The target is a STAS/SEC14 domain-containing protein from Oceanospirillaceae.

Target sequence: MAYSVVKDGEGIISVTYKDKVDLAERYSAVSDACKHIDDIAAVRLLIDVREVVVNMTLNEQKTFGNFLANKYELSEAKVAVLHKSDNNPNQAIDTYAYMQGYHLVEFTDPGEARLWLKGAIA

Starting nanobody, numbered sequentially along the chain: QVQLQESGGGVVGPGGSLRLACAFSGRTSDIRFMAWFRQTPGEERDFVAAINWSLGTTSYGDFVEGRFTITRDNAKNTVNLQMNFLKPEDTADYYCAAFAAISSHRVETYWGQGTQVTVSS

Computed backbone of the complex, before any changes:
Amino acid sequence: MAYSVVKDGEGIISVTYKDKVDLAERYSAVSDACKHIDDIAAVRLLIDVREVVVNMTLNEQKTFGNFLANKYELSEAKVAVLHKSDNNPNQAIDTYAYMQGYHLVEFTDPGEARLWLKGAIA
Amino acid sequence: QVQLQESGGGVVGPGGSLRLACAFSGRTSDIRFMAWFRQTPGEERDFVAAINWSLGTTSYGDFVEGRFTITRDNAKNTVNLQMNFLKPEDTADYYCAAFAAISSHRVETYWGQGTQVTVSS
């Protein structure tokens, strides 16, 4: 499986990408994550890209970033991106989302990411 | 709130090197990352490189192919782009950008004025 989606007991929706992941699989993961949304104003999303191998051109990464920024169900989401300390394979996607005004926050520590998602740190 | 000024562009032959600098000032506490983009006439700006402000992690567009290095120089208050092994297709206006949080959901982008890089064939 290129990805998994789970909602935990704290209400955090976690999307984990692993191995080669293309644009279609990125779209599918978002669709599956959105199925867990009960309240658009309370979405807390953890995107784990520590083990992903990007199988997307730069144009496809731009397309996906713009898609995220304009996805209504994610419009009020808190989104944490969890990557390894030496490499963020999601950076181009995040940058294009940022250009649309959409905020994602990058982390290397899973505990810190979860604290931020829960509002325990700024 | 963030002011950006690029410098270091110019004309160079194929295989040559240039070092771009982006001087930054103003309120930096909300910056998530800074990035370089490039643009040719009639096209949209393409992602070149980014450096995460708090983590220091760097990332590059696939066309960079290991030829460019983004660094932050705190002594000079600059974010620099070292460009090596330049090709004619690297010819573009290069823009520095800063991406600053305005809330948990929203980001504002600050742009410099750009610096031209020309690689003559």

Every structure and binding outcome here is a computed prediction, and none comes from measurement.

The first step is I31V/H105R. The binder's Ile31, in CDR1, has no stable contact with the target. Its His105, in CDR3, rests against the target's Glu76 and Ala77, hydrogen-bonds to their backbones, and pairs backbone to backbone with the target's His103. The variant is predicted to associate far less readily than the starting design, which remains the incumbent, our best so far. Val31 makes no stable contact either, while Arg105 keeps everything except the hydrogen bond to Ala77. These small differences hardly explain so large a drop, and we cannot assign it to either substitution.

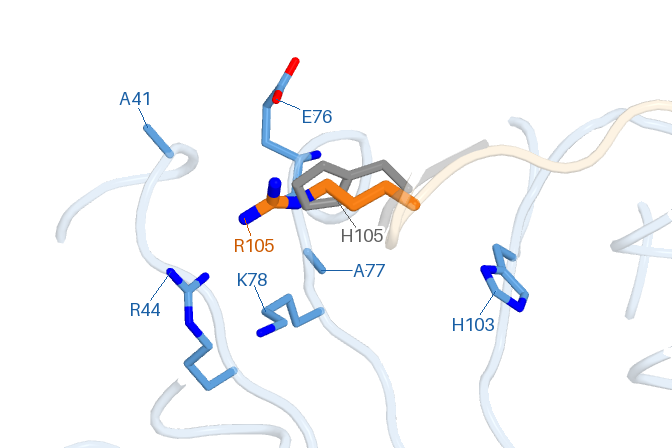
H105R near the target's Glu76, Ala77 and His103, with the old side chain gray, the new one orange and target residues blue. These views use one predicted model apiece and draw its polar contacts as dashes; a bond that most other predictions lack is treated as absent in the text.

Step two, A50S/N52Y, is in CDR2. The binder's Ala50 lies against the target's Gln91, and its Asn52 grazes the target's Glu106. The predicted verdict is that binding worsens. Ser50 hydrogen-bonds to the target's Gln91 and Thr95, and Tyr52 to its Asn88 and Asp94, but the binder's Arg32, Phe63 and Phe99 each lose a packing contact. New hydrogen bonds may not repay a disturbed fit elsewhere.

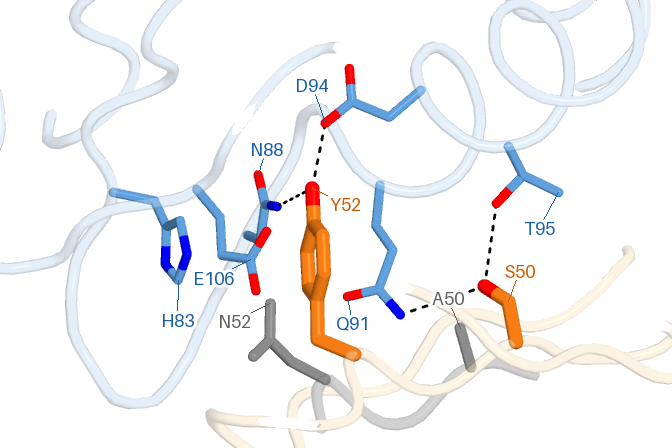
A50S/N52Y among the target's Asn88, Gln91, Asp94, Thr95 and Glu106.

Step three is F33Q/R106H. The binder's Phe33, in CDR1, sits on Thr95 and Tyr98 of a target helix, while its Arg106, in CDR3, only brushes the target near Ser75 and His103. With this pair applied, binding is predicted to go up, and the variant becomes the incumbent. Gln33 preserves the packing and adds a hydrogen bond to the target's Thr95, whereas His106 stays peripheral. The binder's Asn52 and Thr57 also gain hydrogen bonds, to the target's Glu106 and Gln91, although framework residues Phe37 and Phe47 lose some contacts. An amide plausibly suits the threonine hydroxyl better than a phenyl ring does, but neither substitution is tested alone.

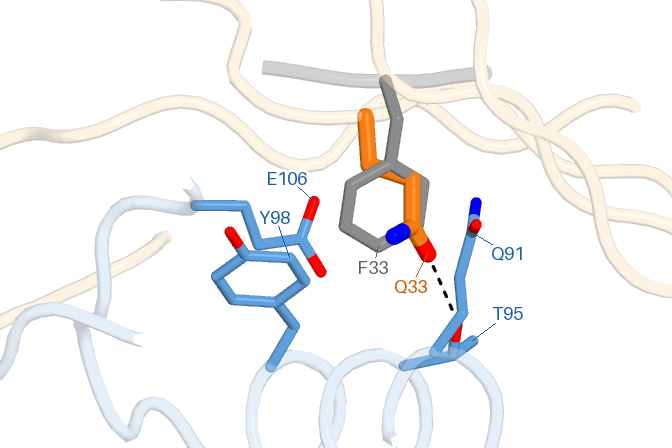
F33Q beside the target's Gln91, Thr95 and Tyr98.

Step four makes A101Q/T109I in CDR3. The binder's Ala101 nestles against the target's His103, and its Thr109 skims the target's Tyr98 and Met99. This variant is expected to associate far less readily than the incumbent. The prediction settles on no reliable arrangement of the complex, so there are no new contacts to read. Crowding by glutamine in an alanine's place is one possibility.

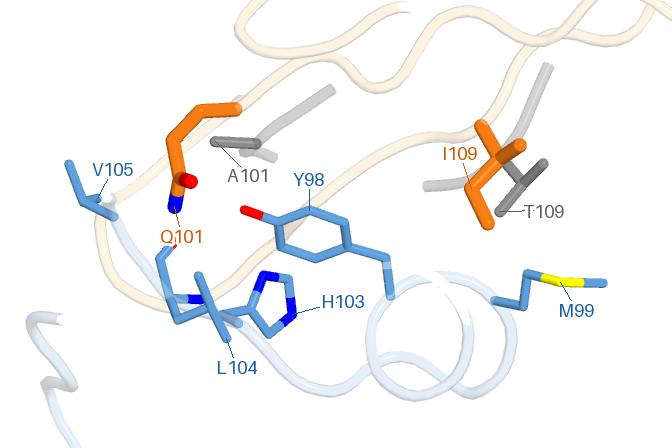
A101Q/T109I with the target's Tyr98, Met99 and His103.

In step five, T58H/S103V, the binder's Thr58 in CDR2 starts with only a faint contact to the target's Gln91. Its Ser103, in CDR3, has a backbone hydrogen bond to the target's His103. The computed verdict is weaker binding. His58 remains marginal, Val103 loses the hydrogen bond, and the binder's nearby His105 loses its bonds to the target's Glu76 and His103. Changing a side chain can evidently cost backbone interactions, perhaps by reshaping the loop, though His58 may share the blame.

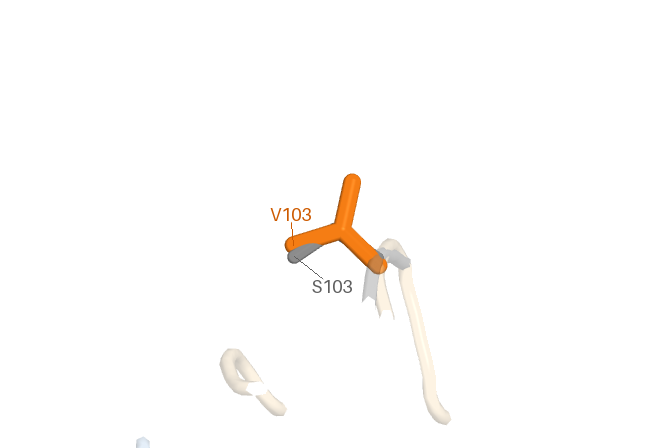
S103V, with no target residue near enough to be drawn.

Step six is F99A alone. The binder's Phe99, in CDR3, covers Thr95, Tyr98 and Met99 on the target helix. If it becomes alanine, binding is predicted to go down. Of those three residues, Ala99 reaches only Tyr98, and the binder's Arg32 and Ala101 lose contacts too. The likely reason is that a methyl group cannot bury the largely nonpolar patch that the ring covers.

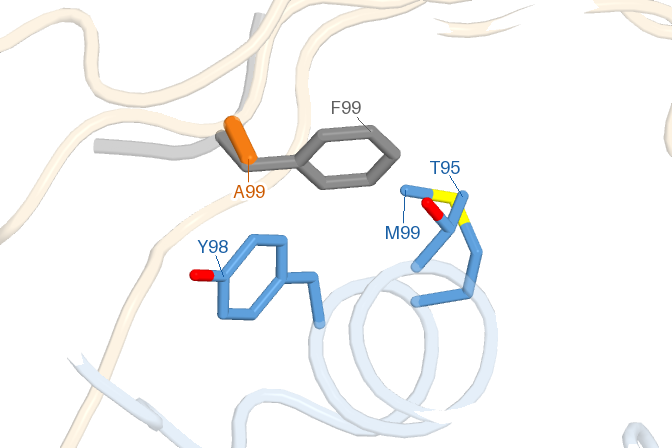
F99A facing the target's Thr95, Tyr98 and Met99.

Step seven takes us to CDR2 with T57K/S59H. The binder's Thr57 has a backbone hydrogen bond to the target's Gln91, and its Ser59 leans on the same residue. The modelled variant associates far less readily than the incumbent. Lys57 trades that bond for one to the backbone of the target's Ser85, and His59 extends onto the target's Ala92. Meanwhile the binder's Phe47 comes off the target's Leu58, and its Leu55 off the target's Glu106. Two larger side chains may be displacing this part of the binder.

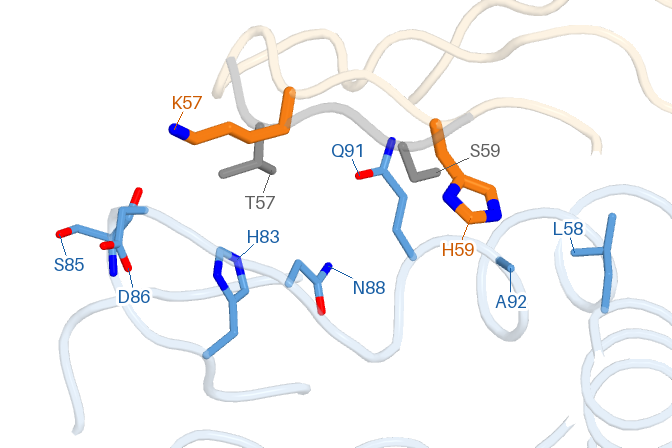
T57K/S59H near the target's Ser85, Gln91 and Ala92.

Step eight is R32G/S103K. The binder's Arg32, in CDR1, lies along the target's Tyr98 and His103 and hydrogen-bonds to the latter, which also shares a backbone hydrogen bond with the binder's Ser103. The predicted verdict is much weaker binding. Gly32 holds no lasting contact, Lys103 merely grazes the target's His103, and the binder's His105 loses its bond to the target's Glu76. Both replacements tried for Ser103 coincide with these CDR3 hydrogen bonds breaking, which suggests that serine suits the loop, although each comes with a second substitution.

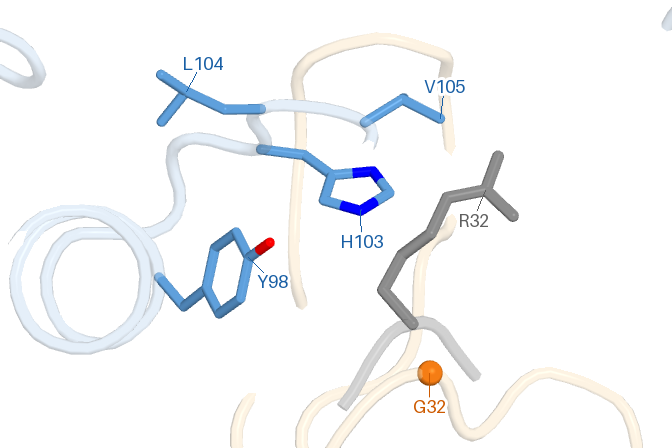
R32G beside the target's Tyr98 and His103.

Step nine tests N52Y by itself. In the incumbent, the binder's Asn52 hydrogen-bonds to the target's Glu106. With tyrosine there, binding is expected to fall sharply. Tyr52 again bonds to the target's Asn88 and Asp94 and presses against Asn88, Gln91 and Glu106, but the hydrogen bond to Glu106 is gone and the binder's Arg32 and Ala101 lose contacts. The short amide probably serves the acidic partner without the rearrangement a ring demands. Tyrosine may therefore also have contributed to the decline in step two.

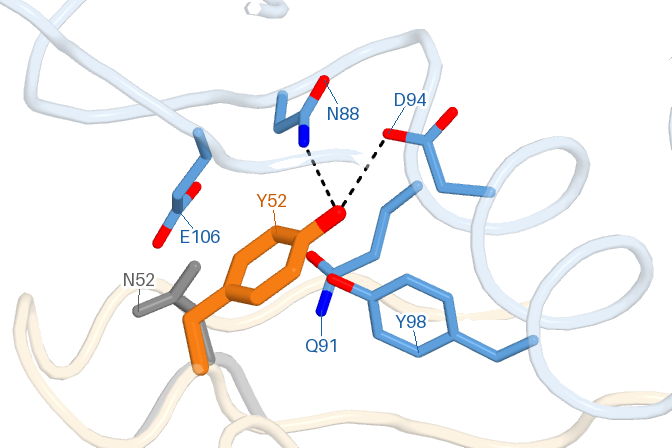
N52Y among the target's Asn88, Gln91, Asp94 and Glu106.

Step ten, Q33N, shortens the binder's Gln33, which hydrogen-bonds to the target's Thr95 and packs against Thr95 and Tyr98. The variant is predicted to associate about as readily as the incumbent, which we keep. Asn33 gives up Thr95, stays against Tyr98, and hydrogen-bonds to the target's Tyr98 and Glu106. This position seems to offer an amide several partners, so either length can serve.

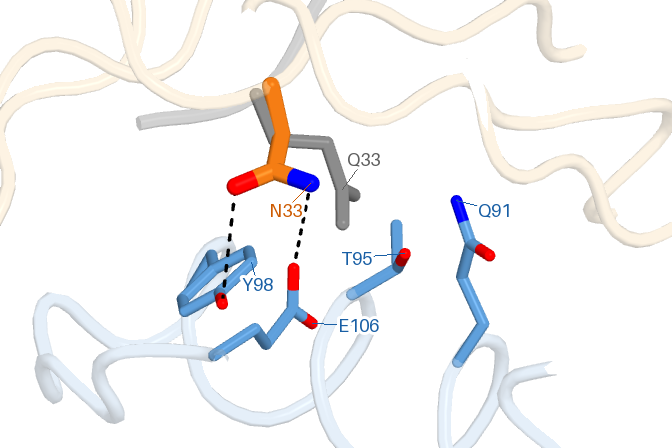
Q33N with the target's Thr95, Tyr98 and Glu106.

Step eleven combines T57S/F99L. The binder's Thr57 bonds through its backbone to the target's Gln91, and its Phe99 spans the target's Thr95, Tyr98 and Met99. In the prediction, binding worsens. Ser57 keeps the backbone bond and adds another hydrogen bond to Gln91, while Leu99 retains Tyr98 and Met99 but misses Thr95. The lost packing is the more obvious suspect, though this pair alone cannot settle the matter.

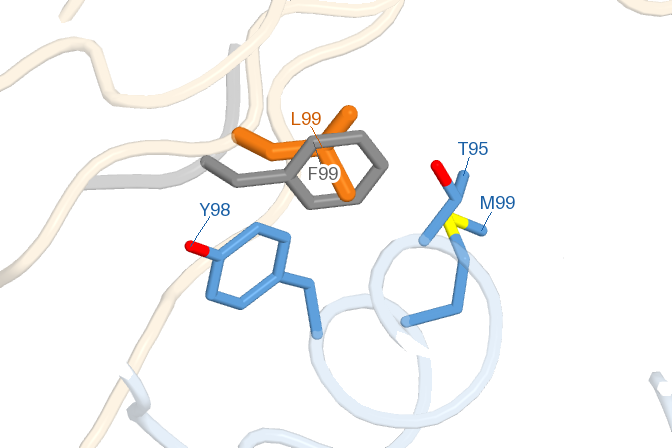
F99L, from T57S/F99L, facing the target's Thr95, Tyr98 and Met99.

Step twelve is S59W/F99L, replacing the binder's small Ser59, next to the target's Gln91, and again the ring over the target's Thr95, Tyr98 and Met99. If both are applied, binding is predicted to drop steeply. Leu99 once more misses Thr95. Trp59 reaches the target's Gln91 and Ala92, but the binder's Thr57 loses its backbone bond to Gln91. As with histidine in step seven, a ring at position 59 may crowd its surroundings.

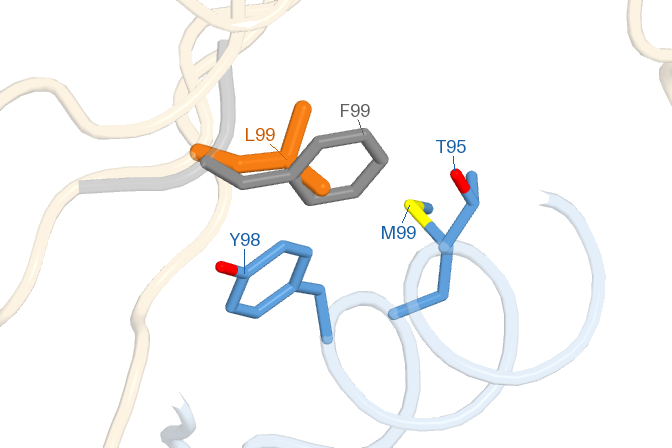
F99L, from S59W/F99L, beside the target's Thr95, Tyr98 and Met99.

Step thirteen isolates F99L, changing only the binder's side chain over the target's Thr95, Tyr98 and Met99. The variant is computed to associate less readily than the incumbent. The only contact lost is with Thr95, suggesting that leucine has suitable chemistry but too little reach. This is enough to account for step eleven, and it points to Trp59 as the source of the extra loss in step twelve.

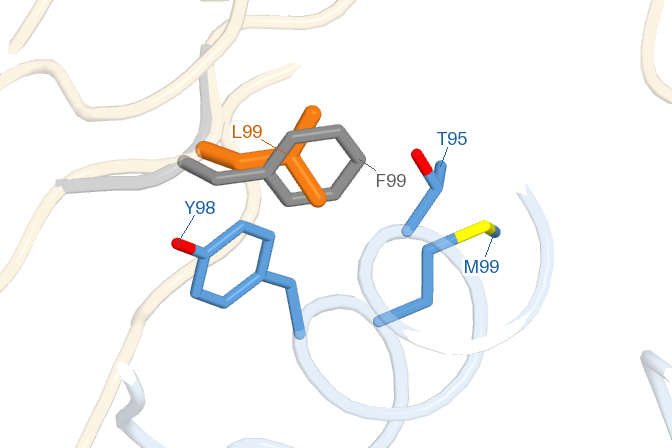
F99L alone against the target's Thr95, Tyr98 and Met99.

Step fourteen, A101I, enlarges the binder's CDR3 alanine that abuts the target's His103. The predicted verdict is far weaker binding. Ile101 still touches His103, but the binder's Arg32 loses its hold on the target's Tyr98 and His103, and its Val107 leaves the target's Tyr102. Taken with step four, this suggests that position 101 has room for little more than a methyl group.

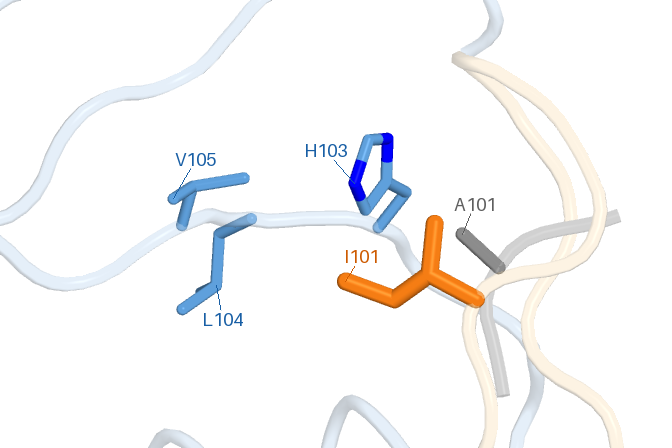
A101I next to the target's His103, Leu104 and Val105.

Step fifteen is T109D, at the binder's CDR3 threonine that lightly touches the target's Tyr98 and Met99. With aspartate there, binding is expected to stay flat, and the incumbent is retained. Asp109 only grazes Met99, so its charge probably remains in solvent. Notice that the binder's Arg32 and Ala101 lose contacts here too, while its Gln33, Phe37 and Phe47 gain some. Those recurring losses cannot by themselves explain the earlier declines.

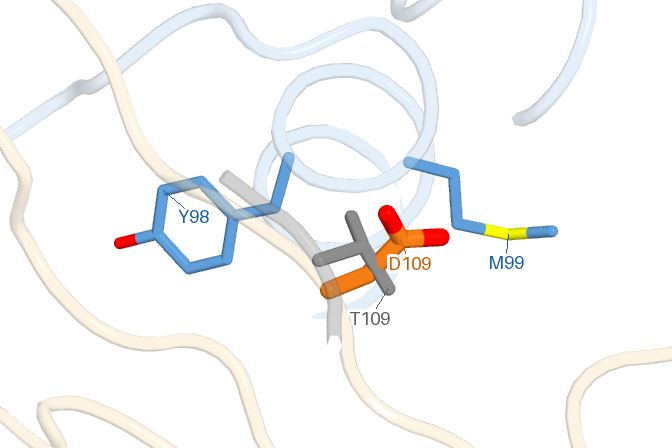
T109D near the target's Tyr98 and Met99.

Step sixteen, F99V, returns to the binder's ring over the target's Thr95, Tyr98 and Met99. The variant is predicted to associate far less readily than the incumbent. Val99 keeps only Tyr98, and the binder's Thr57 loses its bond to the target's Gln91. Size cannot be the whole explanation, since the smaller alanine costs less. Valine's branching close to the backbone may add a penalty to the lost coverage.

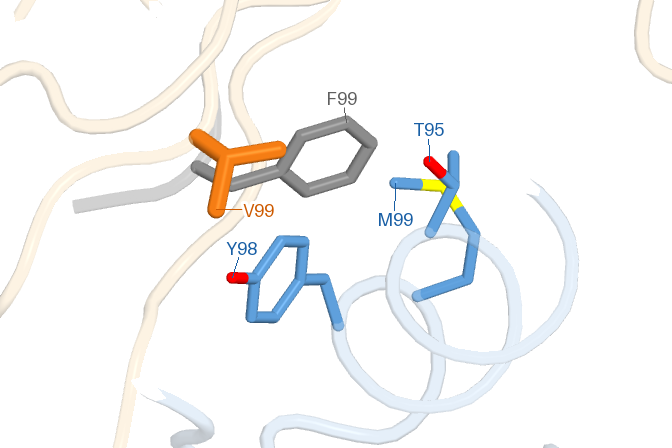
F99V facing the target's Thr95, Tyr98 and Met99.

Step seventeen makes H105R alone. In the incumbent, the binder's His105 rests on the target's Glu76, hydrogen-bonds to its backbone, and pairs with the backbone of the target's His103. The predicted verdict is improved binding, and this variant becomes the incumbent. Arg105 keeps all of these contacts and also packs against the target's Ala77, while the binder's Gln33 gains a hydrogen bond to the target's Gln91. The long, flexible side chain probably fits this target loop better, though no salt bridge appears. The contrast with step one casts suspicion on I31V, but the incumbent has also changed since then.

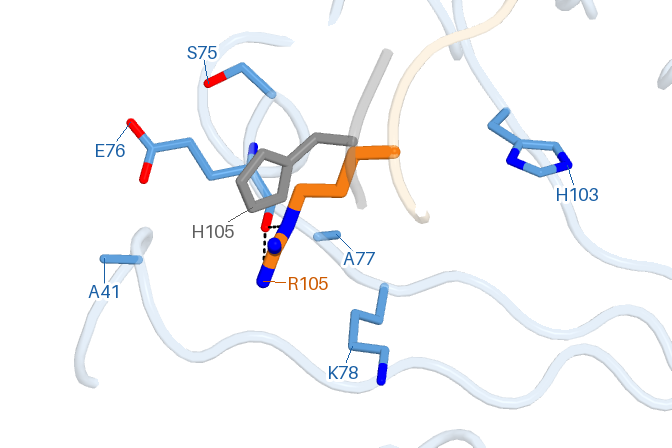
H105R beside the target's Glu76, Ala77 and His103.

Step eighteen is F99T/S104Q. The binder's Phe99 covers the target's Thr95, Tyr98 and Met99, and its Ser104, in CDR3, touches the target's Trp116 and has a backbone hydrogen bond to the target's His103. If both are replaced, binding is predicted to go down a long way. Gln104 preserves the serine's contacts, whereas Thr99 keeps only Tyr98, and the binder's Thr57 again loses its bond to the target's Gln91. The resemblance to valine implicates the similarly branched threonine, without clearing Gln104.

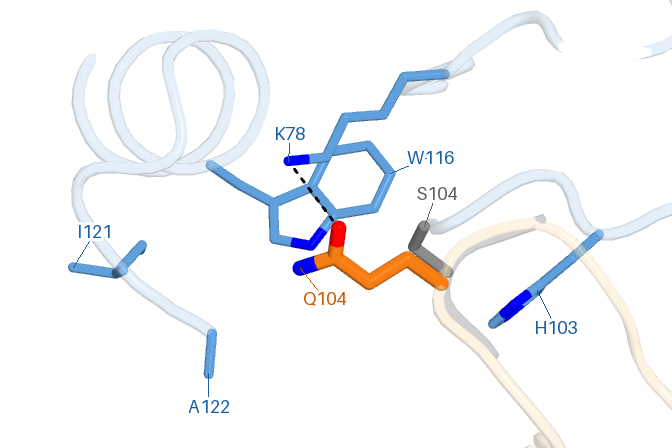
S104Q near the target's Lys78, His103 and Trp116.

The best design overall carries F33Q/H105R/R106H. Its interface is modelled with confidence, and it is predicted to bind far better than the starting nanobody.

Final sequence: QVQLQESGGGVVGPGGSLRLACAFSGRTSDIRQMAWFRQTPGEERDFVAAINWSLGTTSYGDFVEGRFTITRDNAKNTVNLQMNFLKPEDTADYYCAAFAAISSRHVETYWGQGTQVTVSS

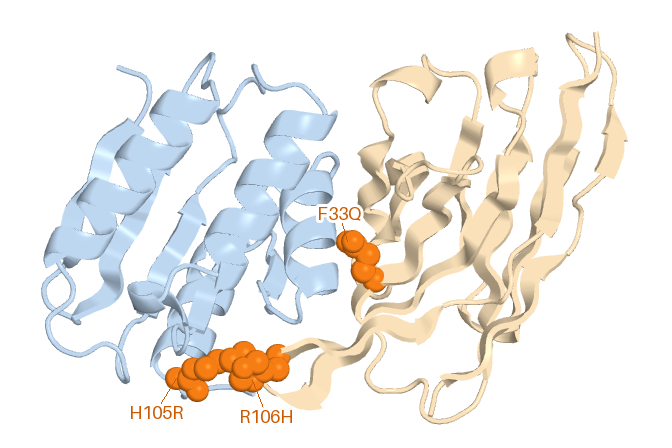
The final complex, with the target pale blue, the binder pale orange and the side chains that differ from the start as orange spheres.

The predictions favor a binder that covers the target's Thr95, Tyr96, Tyr98 and Met99 with aromatic side chains. Phe99 outperforms every smaller replacement tried. The framework's Phe37, Phe47 and Trp111 complete that cover, and its Glu44 forms a salt bridge with the target's Lys62, though none of these four is varied. Beside this patch, the favored binder has amides: glutamine or asparagine at 33, and asparagine at 52 for the target's Glu106.

The predictions also favor a CDR3 that hydrogen-bonds along the target's Gly101 and His103 through backbone atoms, with alanine at 101, serine at 103, and arginine at 105 reaching the target's Glu76 and Ala77. Position 109 tolerates aspartate. They disfavor shrinking Phe99, especially to valine, and adding bulk at binder positions 52, 59 and 101, even when the larger side chain makes new contacts.